A phenylalanine on a helix, with leucines and isoleucines nearby, marks this site on an anti-sigma factor antagonist from a Bacteroidales bacterium. The binder is a nanobody (VHH). Every structure and outcome here comes from computation, and none from a lab measurement.

Target: MISINKRDRIDIISINSDRIDALTAENLKNEIARVLNKTHPMVILNLEGVYYIDSTGFGCLLTAYKTARDNYGVLKFACSETKVSESFHILNLNTVFEIFENLEDCIRSFSI

Starting nanobody: EVQLVESGGGLVQAGGSLRLSCVASGITSSDNIMAWYRQPPGNERDWVATIIDDFTRYADSVKGRFTVSRDNAKNTLYLQMNSLEPEDTATYYCWDFEGFIWGQGTLVTVSS

Backbone model:
């Protein structure tokens, strides 16, 4: 369901689906939670290639954010898909999530 | 195919209440992902509230006074506005995720 790549102390989660919806969200939520279930997690959720997120999918992302915060960690989002990125903005989720246009910028944000 | 029609705007005295409605037609999904915005005269469109199923968020300026809710049977989004202030004067717009569209807006004028 996910692929994990490490870059220094950052776990970079990539999603092996072009959708985060009711069909995929519960398994995805559980897999992400395992990555976040540690002290001070430093995690990027890379949404490249995800073209659609429904209400259950947004719920999954909100749960991940809460888990990271509860573990005193950092969860950031890389989102290059225009419609998904616009949806974050219109829903004002860009003030809840730290969202970057691409993975490289998101990685750099941890060094500064 | 998806259409949004806002209604319920009007003139109200400061301290009063209004309930706005946004009726969506052509919706085929049960997802409840919508937002309210407002555009004060001569200003940019500002975020007011977001609803994603049971998740709700509000702008600081309206928190505690405005409540968003949805009647799924009628495909209708509501904005209950209490304790209205002159600064709440604006055209109010709803936005729907499924249709990726805005309504035409409904004018609210709060007199002092």
């Amino acid at each position: 369901m996910i692929s994990i790549n490490k870059r220094d102390r950052i776990d970079i989660i990539s999603i092996n689906s072009d959708r985060i919806d009711a069909l995929t969200a519960e398994n995805l939520k559980n897999e992400i939670a395992r990555v976040l279930n540690k002290t001070h997690p430093m995690v990027i959720l890379n949404l490249e290639g995800v073209y659609y997120i429904d209400s259950t999918g947004f719920g999954c992302l909100l749960t991940a954010y809460k888990t990271a915060r509860d573990n005193y960690g950092v969860l950031k989002f890389a989102c290059s898909e225009t419609k998904v990125s616009e949806s974050f903005h219109i829903l004002n989720l860009n003030t809840v999530f730290e969202i970057f246009e691409n993975l490289e910028d998101c990685i750099r944000s941890f060094s500064i | 195919e998806v259409q949004l029609v806002e209604s319920g705007g009007g003139l109200v005295q400061a301290g009063g209440s209004l309930r706005l409605s946004c009726v969506a037609s052509g919706i085929t999904s049960s997802d409840n992902i919508m937002a309210w915005y407002r555009q004060p005269p001569g200003n940019e469109r500002d975020w007011v509230a977001t609803i994603i199923d049971d998740f709700t968020r509000y702008a600081d300026s309206v928190k505690g006074r405005f409540t968003v809710s949805r009647d799924n049977a009628k495909n209708t989004l509501y904005l209950q506005m209490n304790s209205l202030e002159p600064e709440d004067t604006a055209t109010y717009y709803c936005w729907d995720f499924e249709g990726f569209i805005w309504g035409q807006g409904t004018l609210v004028t709060v007199s002092s």

That phenylalanine is the target's Phe58, and the nanobody's three CDRs gather around it and nearby Ser55, Ile90 and Leu91. Numbering is sequential along each chain, without an antibody scheme. Mutations are always in the binder, and each mutant is compared with the parent sequence, the best design up to that point.

## Mutant 1: F55P

Applied to the parent sequence, F55P is predicted to strongly disfavor binding. In CDR2, Phe55 rests against the target's Leu62 and Leu93. Proline makes no lasting contact, and the nanobody docks differently. Losing the ring and constraining the backbone could both contribute.

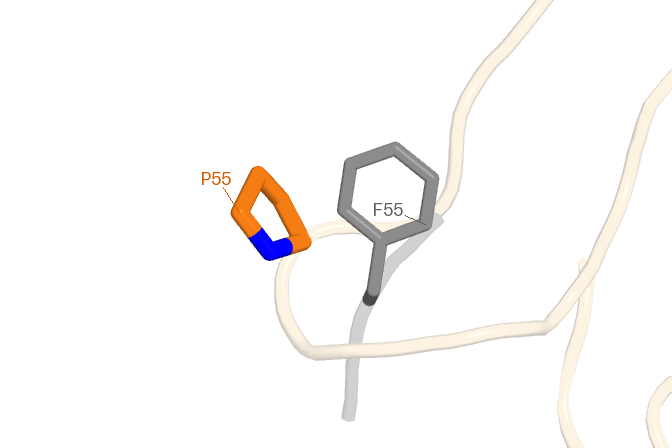
F55P, with the old binder laid onto the new pose, old side chain gray and new orange; target residues, blue elsewhere, are too distant to be drawn. Throughout, dashed lines are the polar contacts of just the one model drawn; a bond that most other predictions lack is treated as absent in the text.

## Mutant 2: R57P/F97L/F100M

With R57P/F97L/F100M, the binder's modelled grip loosens. Proline gives up CDR2 Arg57's contacts with the target's Asn92, Thr95 and Val96. In CDR3, Leu97 keeps target Phe58 but trades Tyr52 and Ser87 for Asp54 and Ser55. Met100 only grazes the helix where Phe100 lay against target Lys83 and Glu86. No single mutation can be blamed.

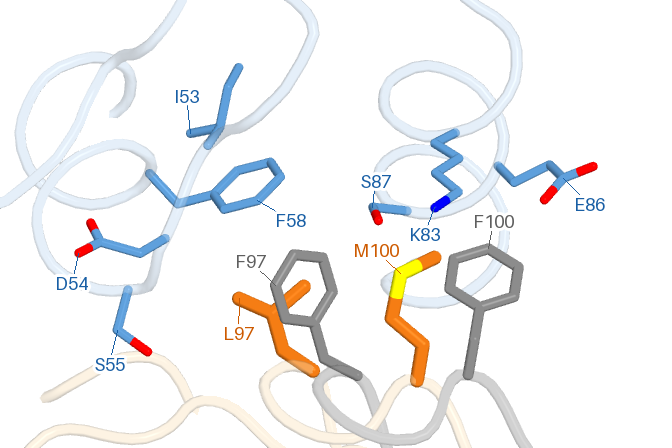
F97L and F100M with target Asp54, Ser55, Phe58, Lys83, Glu86 and Ser87.

## Mutant 3: D53R/F55L/F97I

For D53R/F55L/F97I, predicted affinity is sharply down. In CDR2, Arg53 lies against target Gly59, giving up Asp53's hydrogen bond to Ser55. Leu55 retains only the target's Leu62, and Ile97 only its Phe58. Thinner packing and the lost bond may add up.

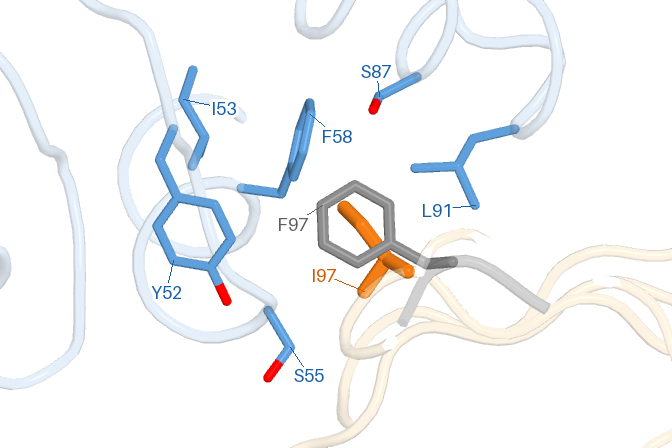
F97I with target Tyr52, Ile53, Phe58, Ser87 and Leu91.

## Mutant 4: R57S

Carrying R57S, the binder is about unchanged in predicted binding, so the parent sequence stays. Arg57 hydrogen-bonds to the target's Asn92 backbone and Thr95 and leans on Val96, while serine holds none of these. They apparently add little net benefit, perhaps because water competes for such bonds.

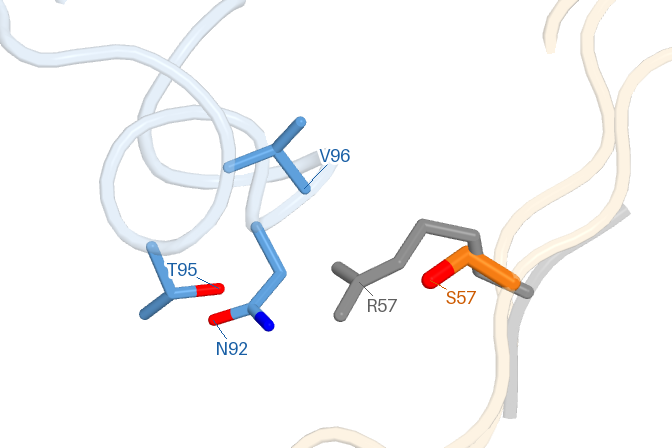
R57S with target Asn92, Thr95 and Val96.

## Mutant 5: A35M/I52V/F100E

A35M/I52V/F100E is predicted to reduce affinity greatly. In the parent sequence, CDR1 Ala35 just brushes target Ile90, CDR2 Ile52 meets Ser55 and Phe58, and Phe100 covers Lys83 and Glu86. The mutant has no reliable pose, so crowding by methionine, a gap left by valine and repulsion from target Glu86 are only guesses.

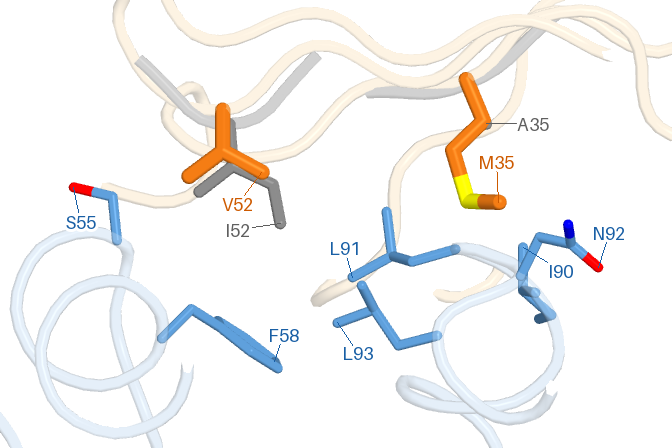
I52V and A35M, laid onto the earlier pose, with target Ser55, Phe58, Ile90 and Leu91.

## Mutant 6: F55L/R57I/F100K

The F55L/R57I/F100K variant is expected to lose affinity. Leu55 keeps target Leu62, and Ile57 replaces hydrogen bonds with packing against Leu93 and Val96. Lys100 finds no stable partner, even though the phenylalanine it replaces touched target Glu86. The pose shifts, and the causes cannot be separated.

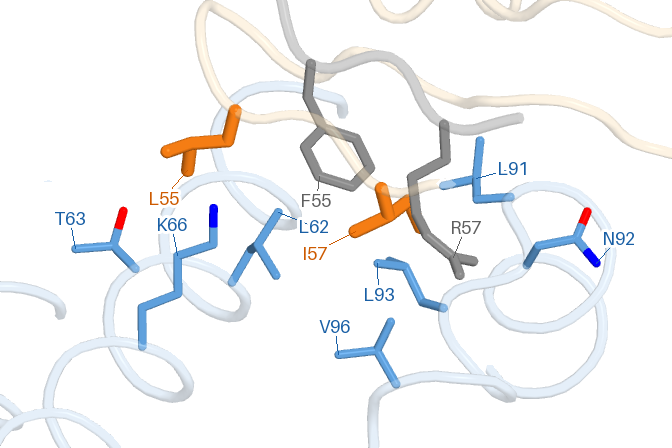
R57I and F55L with target Leu62, Asn92, Leu93 and Val96.

## Mutant 7: T50D

In the prediction, T50D heavily disfavors binding. CDR2 Thr50 sits against target Leu91 and hydrogen-bonds to its backbone. With aspartate, no trustworthy pose emerges. A carboxylate normally cannot donate a hydrogen bond, and burying it beside a leucine is probably costly.

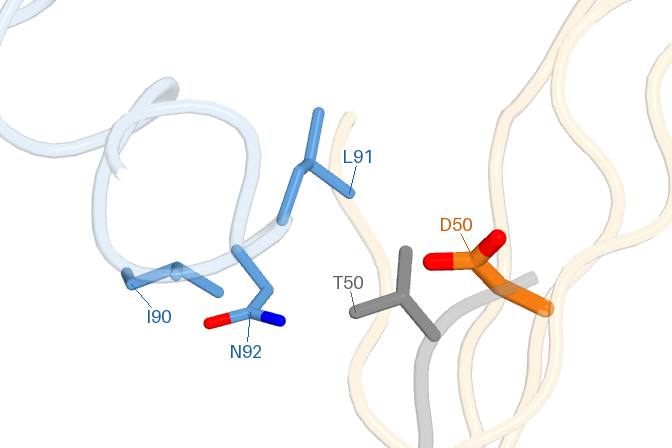
T50D with target Ile90, Leu91 and Asn92.

## Mutant 8: I33T

Altered by I33T, the binder has a weaker computed hold. CDR1 Ile33 nestles among the target's Asp54, Ser55, Phe58 and Leu91. In a shifted pose, Thr33 merely skims Leu62 and Lys66, and binder Asp53 loses its bond to Ser55. A hydroxyl may suit this largely nonpolar spot poorly.

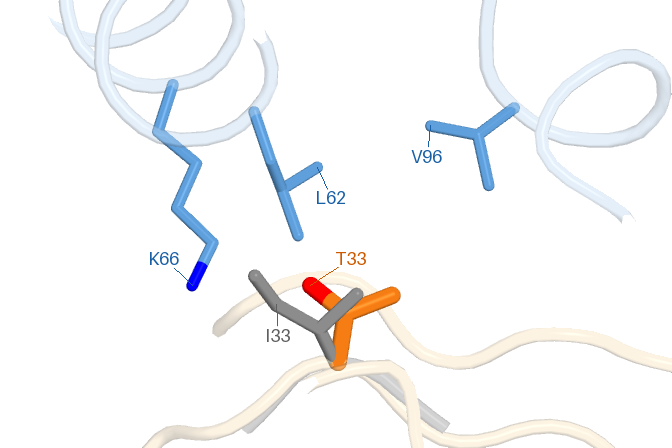
I33T, with the old binder laid onto the new pose, and target Leu62, Lys66 and Val96.

## Mutant 9: T50G

T50G sends predicted affinity steeply down. Glycine removes the side chain that meets target Leu91, and the model cannot settle on a pose. Since no charge is introduced this time, threonine seems to supply something useful of its own.

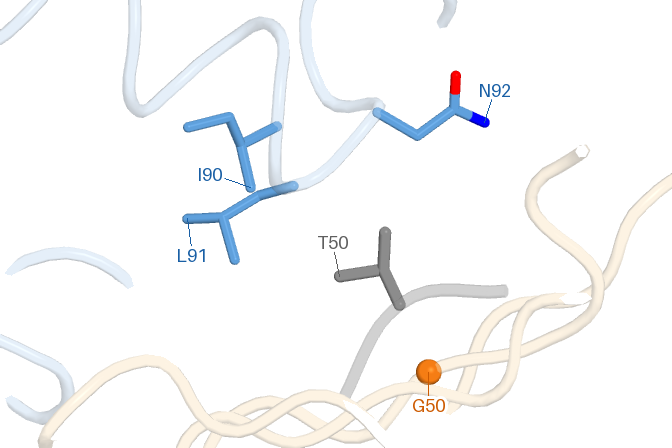
T50G with target Ile90, Leu91 and Asn92.

## Mutant 10: I33L

With I33L, the binder is badly impaired in modelled binding. Isoleucine's contacts around target Phe58 and Leu91 give way to an uncertain pose. Leucine is equally large and similarly greasy but branches farther out, so shape is the likely problem.

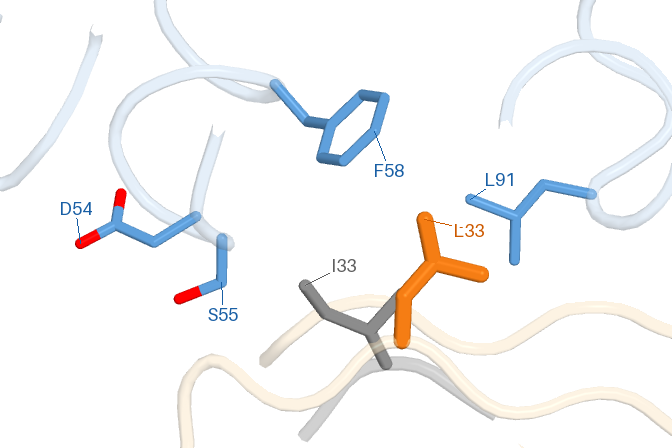
I33L, laid onto the earlier pose, with target Asp54, Ser55, Phe58 and Leu91.

## Mutant 11: G99N

Compared with the parent sequence, G99N is predicted to cut affinity severely. Neither residue at this CDR3 position steadily touches the target, yet the pose changes. Contacts don't explain this; the loop may need a backbone conformation that glycine adopts more easily.

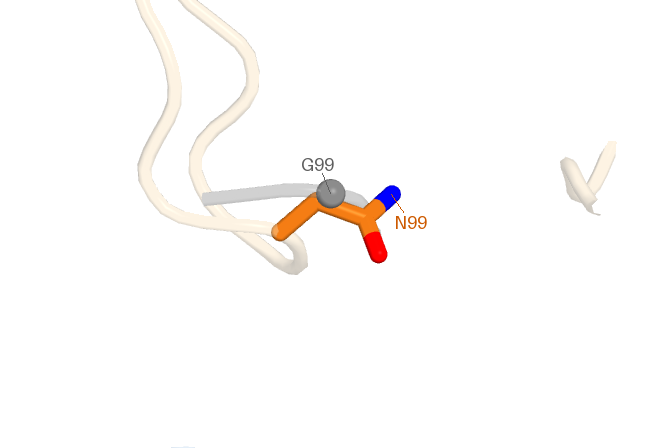
G99N, with the old binder laid onto the new pose and no target residue near enough to draw.

## Mutant 12: T50S

The T50S variant is expected to keep roughly the same affinity, and it is not carried forward. Serine preserves both the packing on target Leu91 and the bond to its backbone. Alongside aspartate and glycine, this suggests that the hydroxyl matters and threonine's methyl is optional.

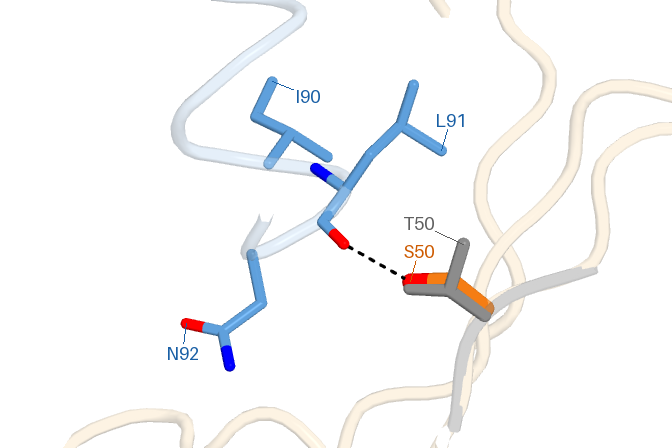
T50S with target Ile90, Leu91 and Asn92.

## Mutant 13: D31N/I33A/R57A

Together, D31N/I33A/R57A disfavor binding in the model. In CDR1, Asp31 bonds to target Ser55 close to the like-charged Asp54, whereas Asn31 bonds to Thr56. Ala33 keeps Ser55, adding a backbone hydrogen bond, and Leu91, but loses Asp54 and Phe58. Ala57 loses arginine's contacts, and binder Asp53 lets go of Ser55. Which change costs most is unresolved.

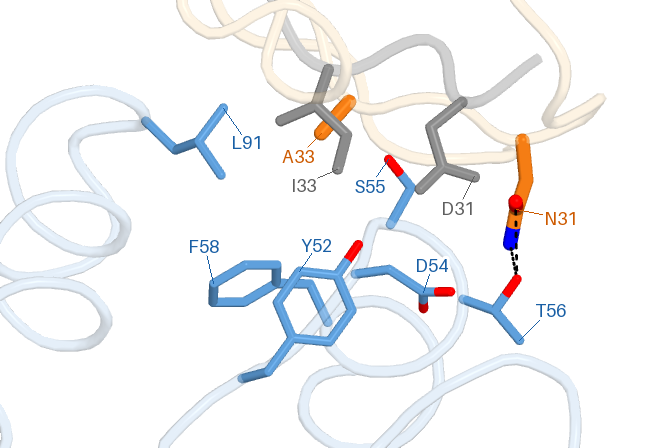
I33A and D31N with target Asp54, Ser55, Thr56, Phe58 and Leu91.

## Mutant 14: D31N

Altered by D31N alone, the binder tightens its predicted grip and becomes the parent sequence. Asn31 makes no persistent contact, so the hydrogen bond to target Ser55 is gone, but so is the negative charge beside Asp54. Relieving that repulsion probably outweighs the lost bond. A useful mutation can evidently hide in a losing combination.

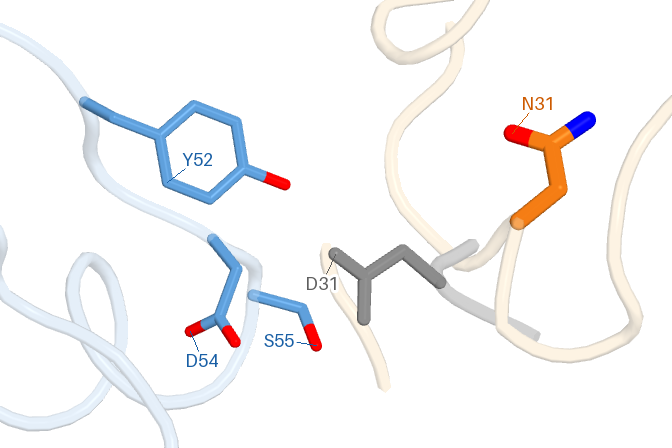
D31N with target Tyr52, Asp54 and Ser55.

## Mutant 15: F97N

With F97N, computed affinity is up, and the mutation joins D31N in the parent sequence. Phe97 packs against the target's Tyr52, Ile53, Phe58 and Ser87. Asn97 instead hydrogen-bonds to the Ile53 backbone and to Ser87, while binder Trp95 gains contact with Ser87. The spot looks hydrophobic, but it seems to reward an amide that satisfies its polar groups, which the earlier leucine and isoleucine could not do.

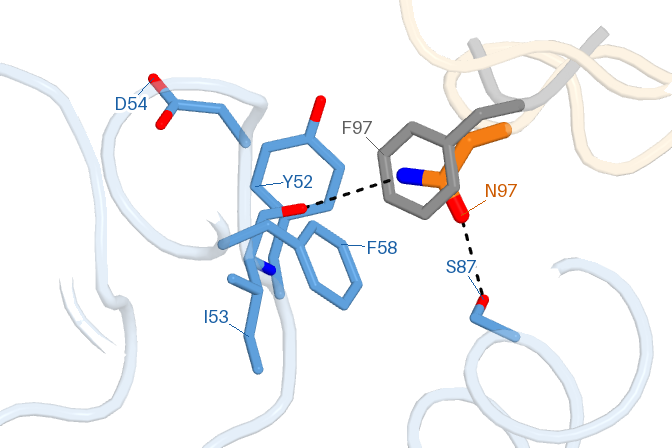
F97N with target Tyr52, Ile53, Phe58 and Ser87.

## Mutant 16: F55P

Carrying F55P, the updated parent sequence is greatly impaired in predicted binding. Contact from this position to target Leu62 and Leu93 disappears again, and binder Arg57 leaves Val96. Binder Ile52 picks up Leu93 and Arg57 bonds to the Leu91 backbone, apparently without making up the loss.

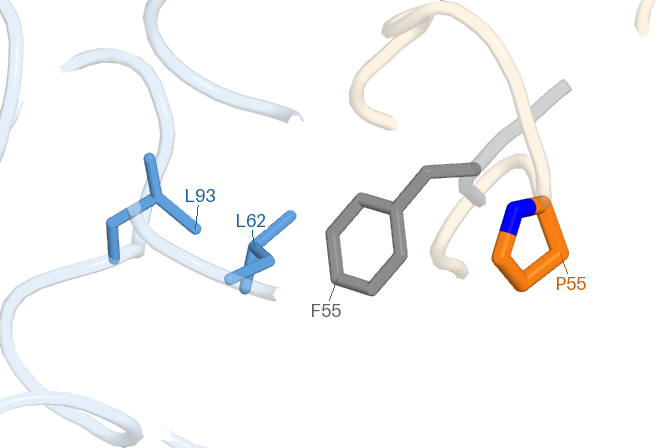
F55P with target Leu62 and Leu93.

## Mutant 17: N32D/I33A/D53L

N32D/I33A/D53L is predicted to enhance affinity, and all three mutations are kept. CDR1 position 32 only grazes target Ser55, before and after. Ala33 retains Ser55 and Leu91 while giving up Asp54 and Phe58, and Leu53 packs against Ser55 where aspartate hydrogen-bonded. The binder's Asn31 gains a backbone hydrogen bond to Ser55, and its Ile52 reaches Leu93. The loops may fit more closely around Ser55, but no mutation earns individual credit, especially as I33A also appears in a weaker mutant.

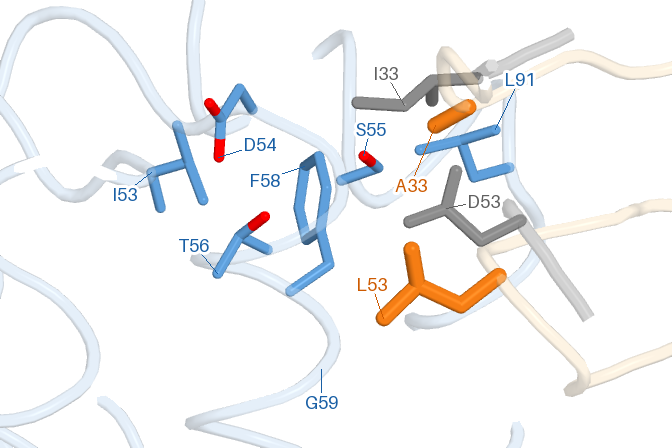
I33A and D53L with target Asp54, Ser55, Phe58 and Leu91.

## What the target wants

The best design is mutant 17, carrying D31N/N32D/I33A/D53L/F97N. Its modelled interface is confident, and its predicted binding is far better than at the start.

Final nanobody: EVQLVESGGGLVQAGGSLRLSCVASGITSSNDAMAWYRQPPGNERDWVATIILDFTRYADSVKGRFTVSRDNAKNTLYLQMNSLEPEDTATYYCWDNEGFIWGQGTLVTVSS

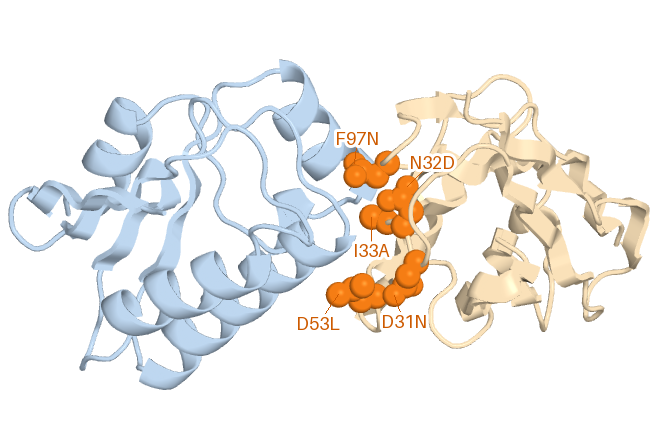
The final complex, target pale blue and binder pale orange, with side chains that differ from the start as orange spheres.

The predictions favor a hydrophobic core secured by well-placed hydrogen bonds. The binder's Tyr37, Trp95 and Trp102 surround target Ile90, and Trp47 meets Asn92, though none of these is tested by mutation. Binder position 50 wants a small hydroxyl, threonine or serine, for the target's Leu91 backbone. Asparagine is favored at 97, bridging target Ile53 and Ser87, and over aspartate at 31, near target Asp54.

The best design also keeps Ile52 against target Phe58, Phe55 against Leu62, and Phe100 against Lys83 and Glu86, although replacements at 52 and 100 appear only in combinations. Ala33 and Leu53 suit the area around target Ser55 as a package with Asp32. Binder Arg57 can become serine at little predicted cost.

The predictions argue against proline at binder position 55, aspartate or glycine at 50, leucine or threonine at 33, and asparagine in place of Gly99, even though that glycine makes no steady contact with the target.